Interviewer: How does a small helical protein grip a surface where oily side chains lie among charged ones? The target is a bacterial hydrogenase maturation protease, and the binder has 81 residues.

Target sequence: MLAHALEKPILIFGCGNILFGDDGFGPAVVQYLQEHYELPENVLAQDVGTGIREILFDLALSENKPQKLIIVDAVDFPDRSPGEVFEISVDGIPAKKTSDFSLHQFPTVNILKELQDETDIAIHIVVVQVAHLPEEVHPGLSPEVTRALPLACQRLISLLSS

Starting binder: SKEEEVKDYFNRYLALFIKIYFTPEMQKKVKKEISKYKFEDGGYFEKVRDILIKNSGGFKSLIEDANKMAAHFKRLLKEAQ

The two are predicted to dock like this:
Amino acid sequence: MLAHALEKPILIFGCGNILFGDDGFGPAVVQYLQEHYELPENVLAQDVGTGIREILFDLALSENKPQKLIIVDAVDFPDRSPGEVFEISVDGIPAKKTSDFSLHQFPTVNILKELQDETDIAIHIVVVQVAHLPEEVHPGLSPEVTRALPLACQRLISLLSS
Amino acid sequence: SKEEEVKDYFNRYLALFIKIYFTPEMQKKVKKEISKYKFEDGGYFEKVRDILIKNSGGFKSLIEDANKMAAHFKRLLKEAQ
Repeated sequence: MLAHALEKPILIFGCGNILFGDDGFGPAVVQYLQEHYELPENVLAQDVGTGIREILFDLALSENKPQKLIIVDAVDFPDRSPGEVFEISVDGIPAKKTSDFSLHQFPTVNILKELQDETDIAIHIVVVQVAHLPEEVHPGLSPEVTRALPLACQRLISLLSS
Repeated sequence: SKEEEVKDYFNRYLALFIKIYFTPEMQKKVKKEISKYKFEDGGYFEKVRDILIKNSGGFKSLIEDANKMAAHFKRLLKEAQ
């Protein structure tokens, strides 16, 4: 069942697991945004942890689709500097993902492509290049990714005004 | 009617499920297997779930979603009656 909050025209979802280093970036951005900004009433920012697939599935079936969907996640690309914040397209999501990136599982990519192809939703995927992804439970962002939080939030705010 | 609303919602859910989890070739196979049963049959949601899981190749998220689907729609249909 869809949460009442999914009916907002602009949705920001922070994805990832706070227990595994820089994979906690998405949730941390949502927390930072809520602590340091007053978001307009038409915006929902929510920490979804590792549960983005179920939310996107429900969104795809919803009668009331948002105008804009912003997904915040962490990536490990070979040619990016740790702490770098940038946007990727749905078509730019890597076919193979490290075990720590919940967004890039096969069914999640297919749901995002379905939303892109079948709706007018503007989809933005804002990511940070990780410095550290531990194999075991090690909560806490690297210094590079921590410093990226204000930059990520500034980018998110700029996306709200378009 | 409320039962027709549950049926329509289930059909939309199932179409999306099949589209996101299966290749086009497997979509045809799975749809053909499901078509052997009717919504009014006893245990319809469980029969559909079992077909999806049989064709899952052991894919954990598919199995999890199929089980949730059957339980959810069984409950919705009971509430609509």

Designer: It has to cover the oily patch while giving nearby charges suitable partners. Every structure and binding outcome here comes from calculation, not measurement. Initially, the binder's first helix lies across the target's Phe57, Leu61 and Ile111, while its fourth forms salt bridges with the target's Arg53 and Glu54.

Interviewer: What does S61N do?

Designer: Predicted binding is essentially unchanged. The binder's Ser61, in helix four, only grazes the target's Arg53 and Pro107. The longer asparagine rests against Arg53 and hydrogen-bonds to it, without evident benefit. The parent sequence stays.

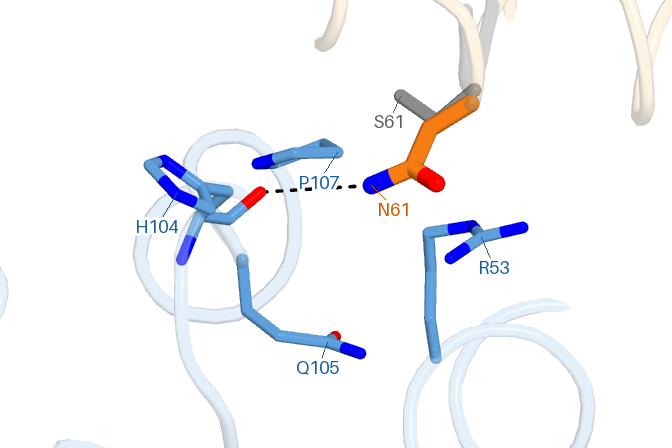
S61N near the target's Arg53, His104, Gln105 and Pro107, with the old side chain gray, the new one orange and target residues blue. Throughout, dashed lines are the polar contacts of just the one model drawn; the discussion ignores those that don't recur across predictions.

Interviewer: And K19R+K68P?

Designer: The modelled interaction gets weaker, so both are dropped. The binder's Lys19, in helix one, pairs with the target's Glu114 and Glu118, and its Lys68 with Glu54. The candidate has no reliable pose to inspect, though proline plausibly disrupts helix four.

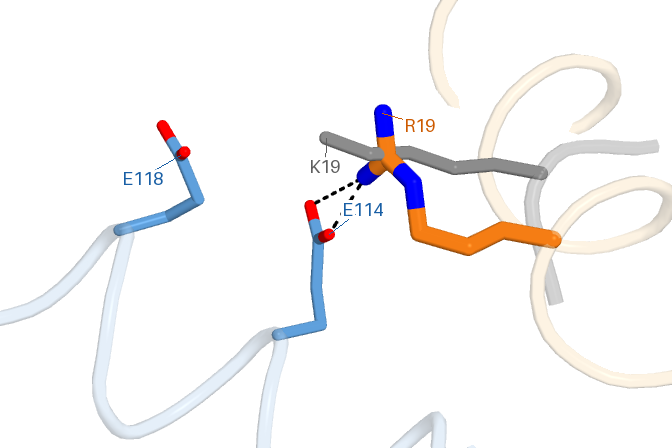
K19R with the target's Glu114 and Glu118.

Interviewer: What about F59V+N67E?

Designer: This candidate is predicted to bind far better and becomes the parent sequence. In a binder loop, Phe59 lies against the target's Pro107; the smaller valine meets Phe106 instead, and the binder's Ile20 gains Pro107. Position 67, in helix four, has no lasting target contact either way. Less bulk may let the binder settle, even though its Lys68 now approaches the like-charged Arg53, but neither replacement can be credited alone.

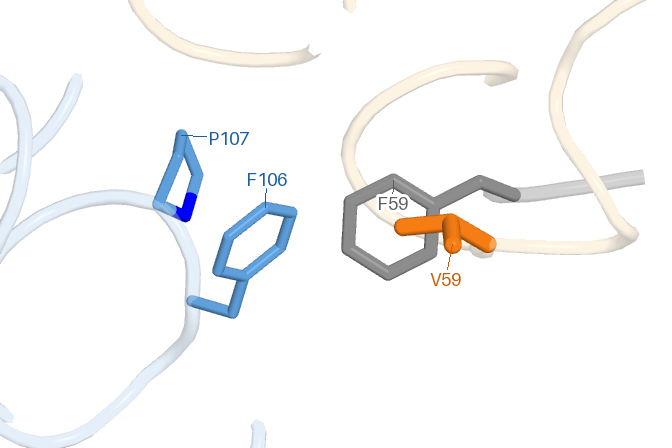
F59V with the target's Phe106 and Pro107.

Interviewer: How does I34V+S61N fare?

Designer: The pair is expected to help, and both carry forward. The binder's Asn61 keeps the hydrogen bond that serine now makes to the target's Phe106 backbone, and adds packing and hydrogen bonding with Arg53. Position 34, in helix two, makes no steady target contact. Since S61N alone was neutral earlier, the gain could reflect the new background, Val34, or both.

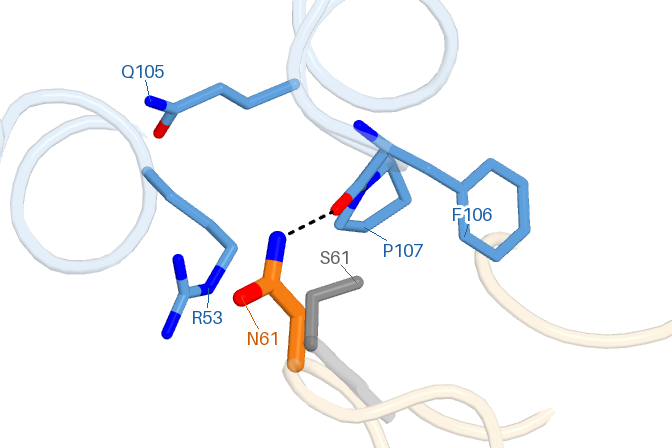
S61N with the target's Arg53, Gln105, Phe106 and Pro107.

Interviewer: What happens with H72R?

Designer: The modelled interaction gets stronger, and arginine joins the parent sequence. The binder's His72, in helix four, has no stable partner at this stage. Arginine forms salt bridges with the target's Glu54 and Asp58, so its reach and charge probably suit that acidic pair. The binder's Lys68 gives up Glu54, while its Tyr9 gains Met1, Asp58 and Leu61.

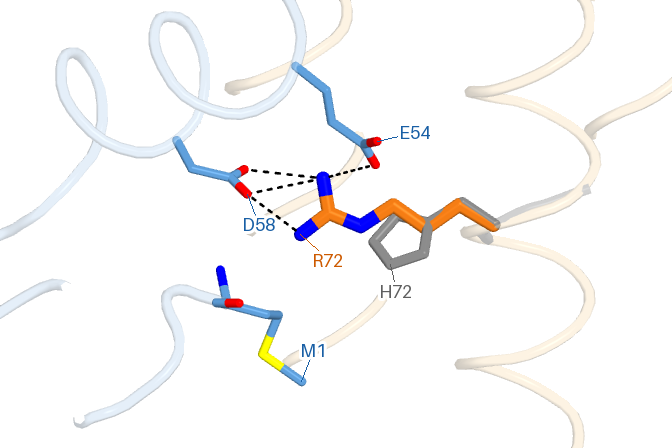
H72R with the target's Met1, Glu54 and Asp58, the old binder overlaid on the new pose.

Interviewer: And K19Y+I20H?

Designer: The prediction hardly moves, and neither is kept. In the binder's first helix, Tyr19 loses lysine's salt bridge to the target's Glu114. His20 retains isoleucine's packing on Phe57, Pro107 and Ile111, loses Asn110, and hydrogen-bonds to Glu114, perhaps compensating.

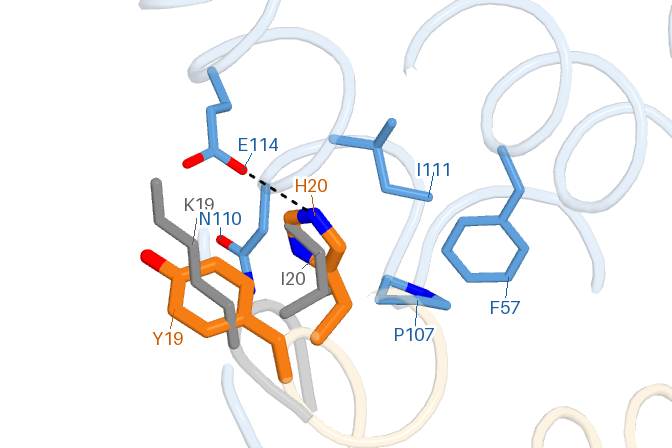
K19Y+I20H with the target's Phe57, Pro107, Asn110, Ile111 and Glu114.

Interviewer: What comes of Y21V+D65E?

Designer: It is expected to hurt and is set aside. The binder's Tyr21, in helix one, covers the target's Phe106 and Pro107, whereas valine only brushes Pro107 and Asn110. In helix four, Glu65 preserves aspartate's salt bridge to Arg53, but the binder's Asn61 loses its packing. Either replacement could be responsible.

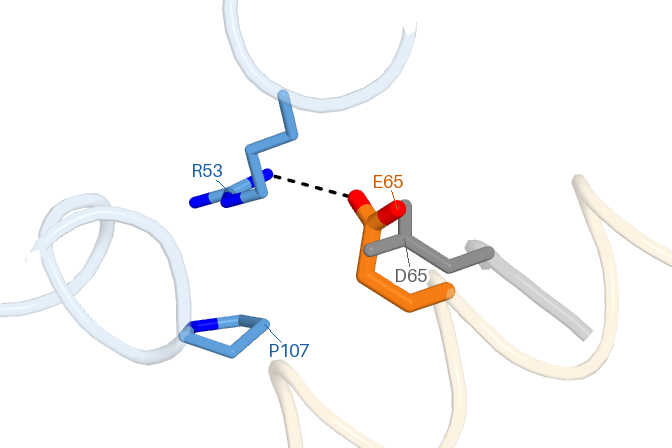
D65E with the target's Arg53 and Pro107.

Interviewer: How about Y13L?

Designer: Predicted binding holds level, so tyrosine stays. At this position in the binder's first helix, both side chains pack against the target's Phe57 and Leu61. An aromatic ring seems unnecessary for covering them.

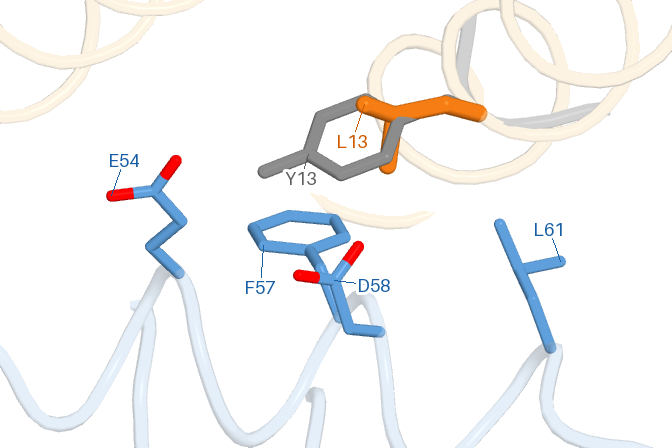
Y13L with the target's Glu54, Phe57, Asp58 and Leu61.

Interviewer: And K19F+D65E?

Designer: The modelled interaction gets much weaker, and the parent sequence stands. The binder's Phe19 cannot pair with the target's Glu114 and scarcely reaches it. Glu65 still bridges to the target's Arg53, but the binder's Glu64 no longer does. Losing charge pairs on both helices may explain the drop.

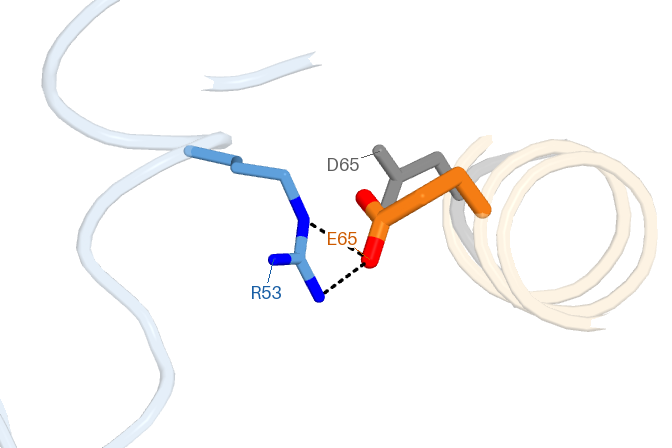
D65E with the target's Arg53.

Interviewer: What does Y9R do?

Designer: It is predicted to bind far worse and is discarded. The binder's Tyr9, in helix one, packs against the target's Met1 and Leu61 and hydrogen-bonds to Asp58 and the Met1 backbone. Arginine offers only a salt bridge to Asp58, apparently a poor exchange for that mixed fit.

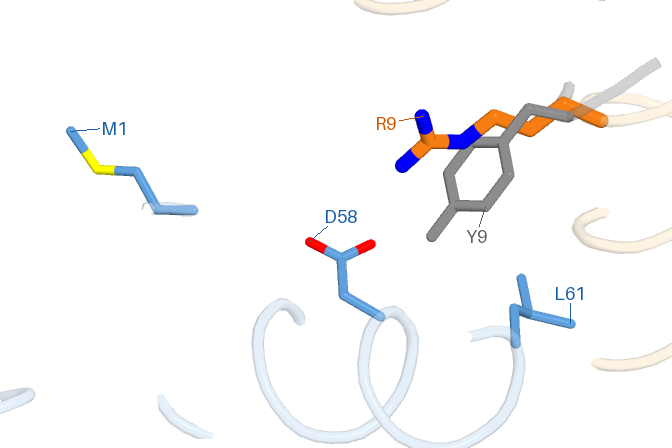
Y9R with the target's Met1, Asp58 and Leu61.

Interviewer: And Y13F?

Designer: Removing the hydroxyl is expected to hurt, so the parent sequence is retained. The binder's Phe13 still lies against the target's Phe57 and Leu61. The contacts do not explain the loss, and leucine was tolerated without a hydroxyl.

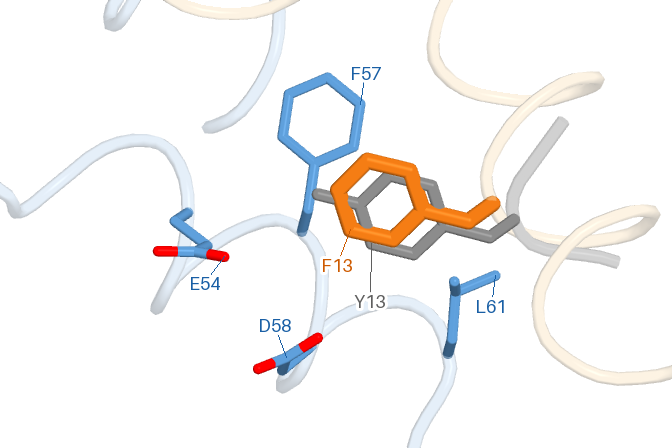
Y13F with the target's Glu54, Phe57, Asp58 and Leu61.

Interviewer: What about L16K+K19N?

Designer: Modelled binding weakens sharply, and neither carries forward. The binder's Leu16, in helix one, spans the target's Phe57, Leu61 and Glu114. Lysine keeps Leu61 and bridges to Glu114 but abandons Phe57, while Asn19 loses steady contact altogether. Shifting the charge toward the oily patch probably costs valuable packing.

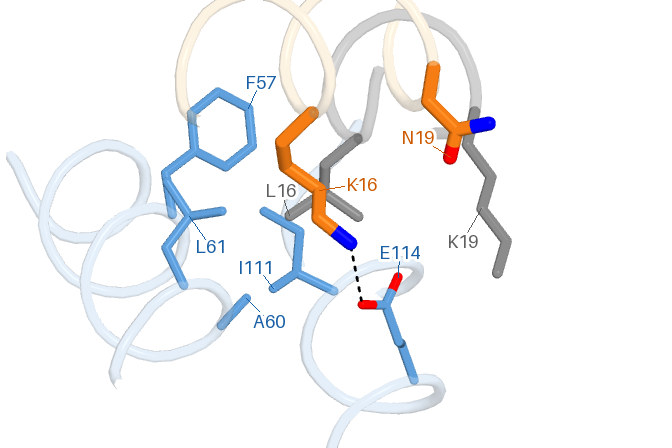
L16K+K19N with the target's Phe57, Ala60, Leu61, Ile111 and Glu114.

Interviewer: How does I20Y+Y21N compare?

Designer: It is predicted to bind about as well, and is not adopted. The binder's Tyr20 keeps the target's Phe57, Asn110 and Ile111, gives up Pro107, and hydrogen-bonds to Glu114. Asn21 holds Pro107 but loses Phe106. Gains and losses may cancel.

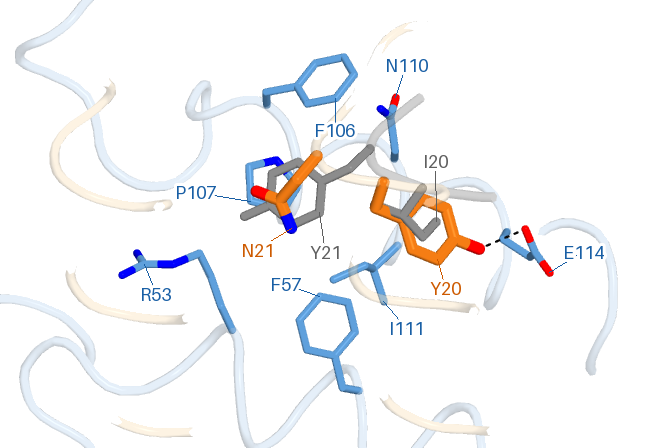
I20Y+Y21N with the target's Arg53, Phe57, Phe106, Pro107, Asn110, Ile111 and Glu114.

Interviewer: And V59H+R72K?

Designer: The modelled interaction gets weaker, leaving the parent sequence in place. The binder's His59 reaches the target's Phe106, which valine by now does not. Lys72 pairs with Asp58 but loses Glu54. Arginine's broader charged group may span those acids better, though histidine could share the blame.

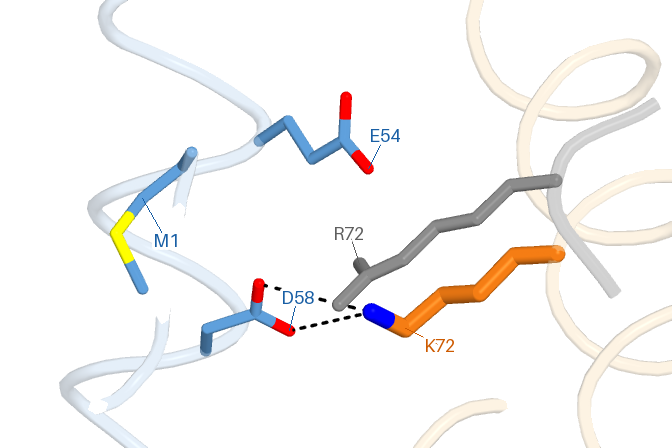
R72K with the target's Met1, Glu54 and Asp58.

Interviewer: What happens with L16V+N61K?

Designer: This candidate is predicted to bind much worse and is dropped. Its pose is too uncertain for reading contacts. Valine might underfill the binder's position 16 against the target's Phe57 and Leu61, and the binder's Lys61 might repel the target's Arg53.

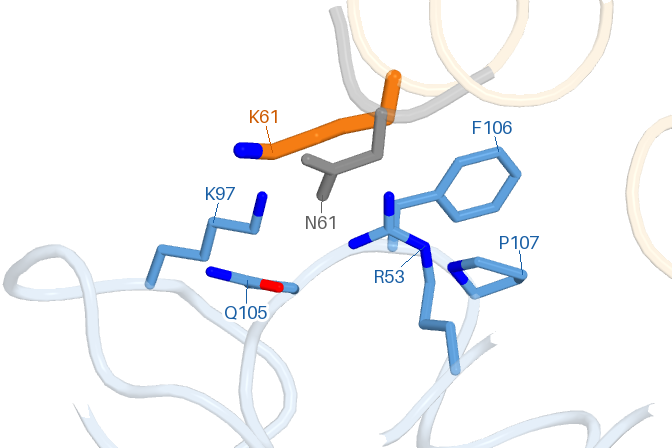
N61K with the target's Arg53, Lys97, Gln105, Phe106 and Pro107.

Interviewer: How about Y9V?

Designer: Predicted binding gets worse, so tyrosine remains. The binder's Val9 touches the target's Leu2 but loses Met1, Asp58 and Leu61. As with arginine, the combination of ring and hydroxyl seems hard to replace.

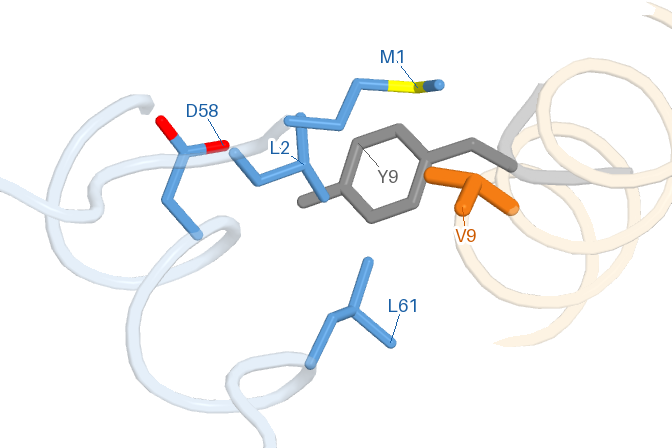
Y9V with the target's Met1, Leu2, Asp58 and Leu61.

Interviewer: And Y13Q?

Designer: It is expected to hurt badly and is not kept. The binder's Gln13 still touches the target's Phe57 and Leu61, but its Tyr9 loses Met1, Asp58 and Leu61. A polar amide may suit the oily patch poorly and unsettle its neighbour.

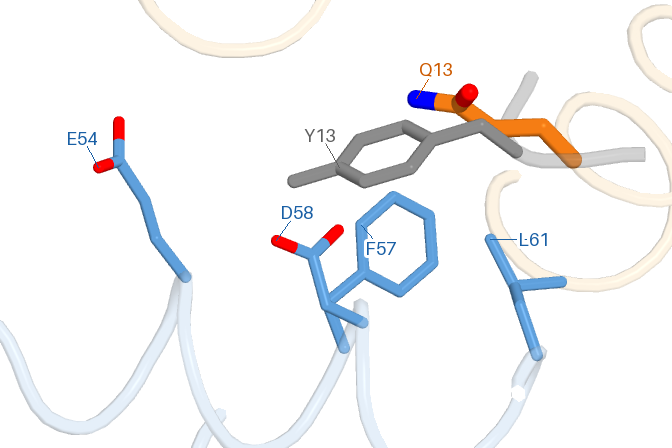
Y13Q with the target's Glu54, Phe57, Asp58 and Leu61.

Interviewer: Which design comes out best overall?

Designer: The one carrying I34V+F59V+S61N+N67E+H72R. It is predicted to bind far better than the start, with a confidently modelled interface.

Final binder: SKEEEVKDYFNRYLALFIKIYFTPEMQKKVKKEVSKYKFEDGGYFEKVRDILIKNSGGVKNLIEDAEKMAARFKRLLKEAQ

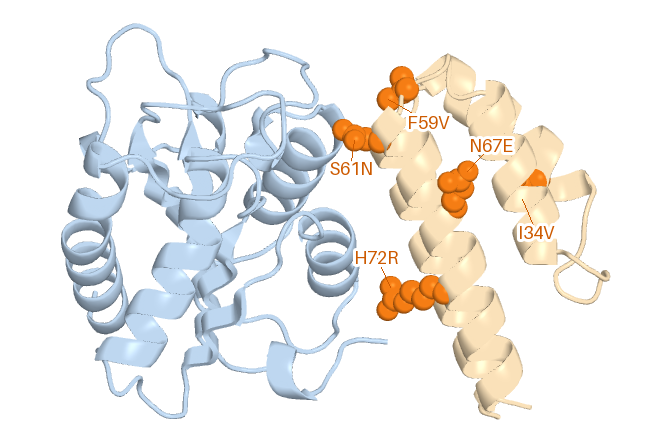
The final complex, with the target pale blue, the binder pale orange and side chains that differ from the start as orange spheres.

Interviewer: So what does this target want from a binder?

Designer: The predictions favor a hydrophobic face on helix one over the target's Phe57 and Leu61, with leucine at binder position 16, tyrosine or leucine at 13, and Phe17 alongside. Tyr9 suits the mixed surface of the target's Met1, Asp58 and Leu61. The binder's Ile20 and Tyr21 extend coverage toward Phe106, Pro107 and Ile111, although some paired replacements there are tolerated.

Around that patch, they favor complementary charge: the binder's Arg72 for Glu54 and Asp58, its Glu64 and Asp65 for Arg53, and its Lys19 for Glu114, unless perhaps position 20 supplies a hydrogen bond. The binder's Val59 and Asn61 belong to favored pairs, without individual proof.

The predictions argue against arginine or valine at binder position 9 and phenylalanine or glutamine at 13. Less certainly, because they come paired with other replacements, they discourage proline in helix four, lysine or valine at 16, glutamate at 65, and lysine at 61, beside the target's Arg53.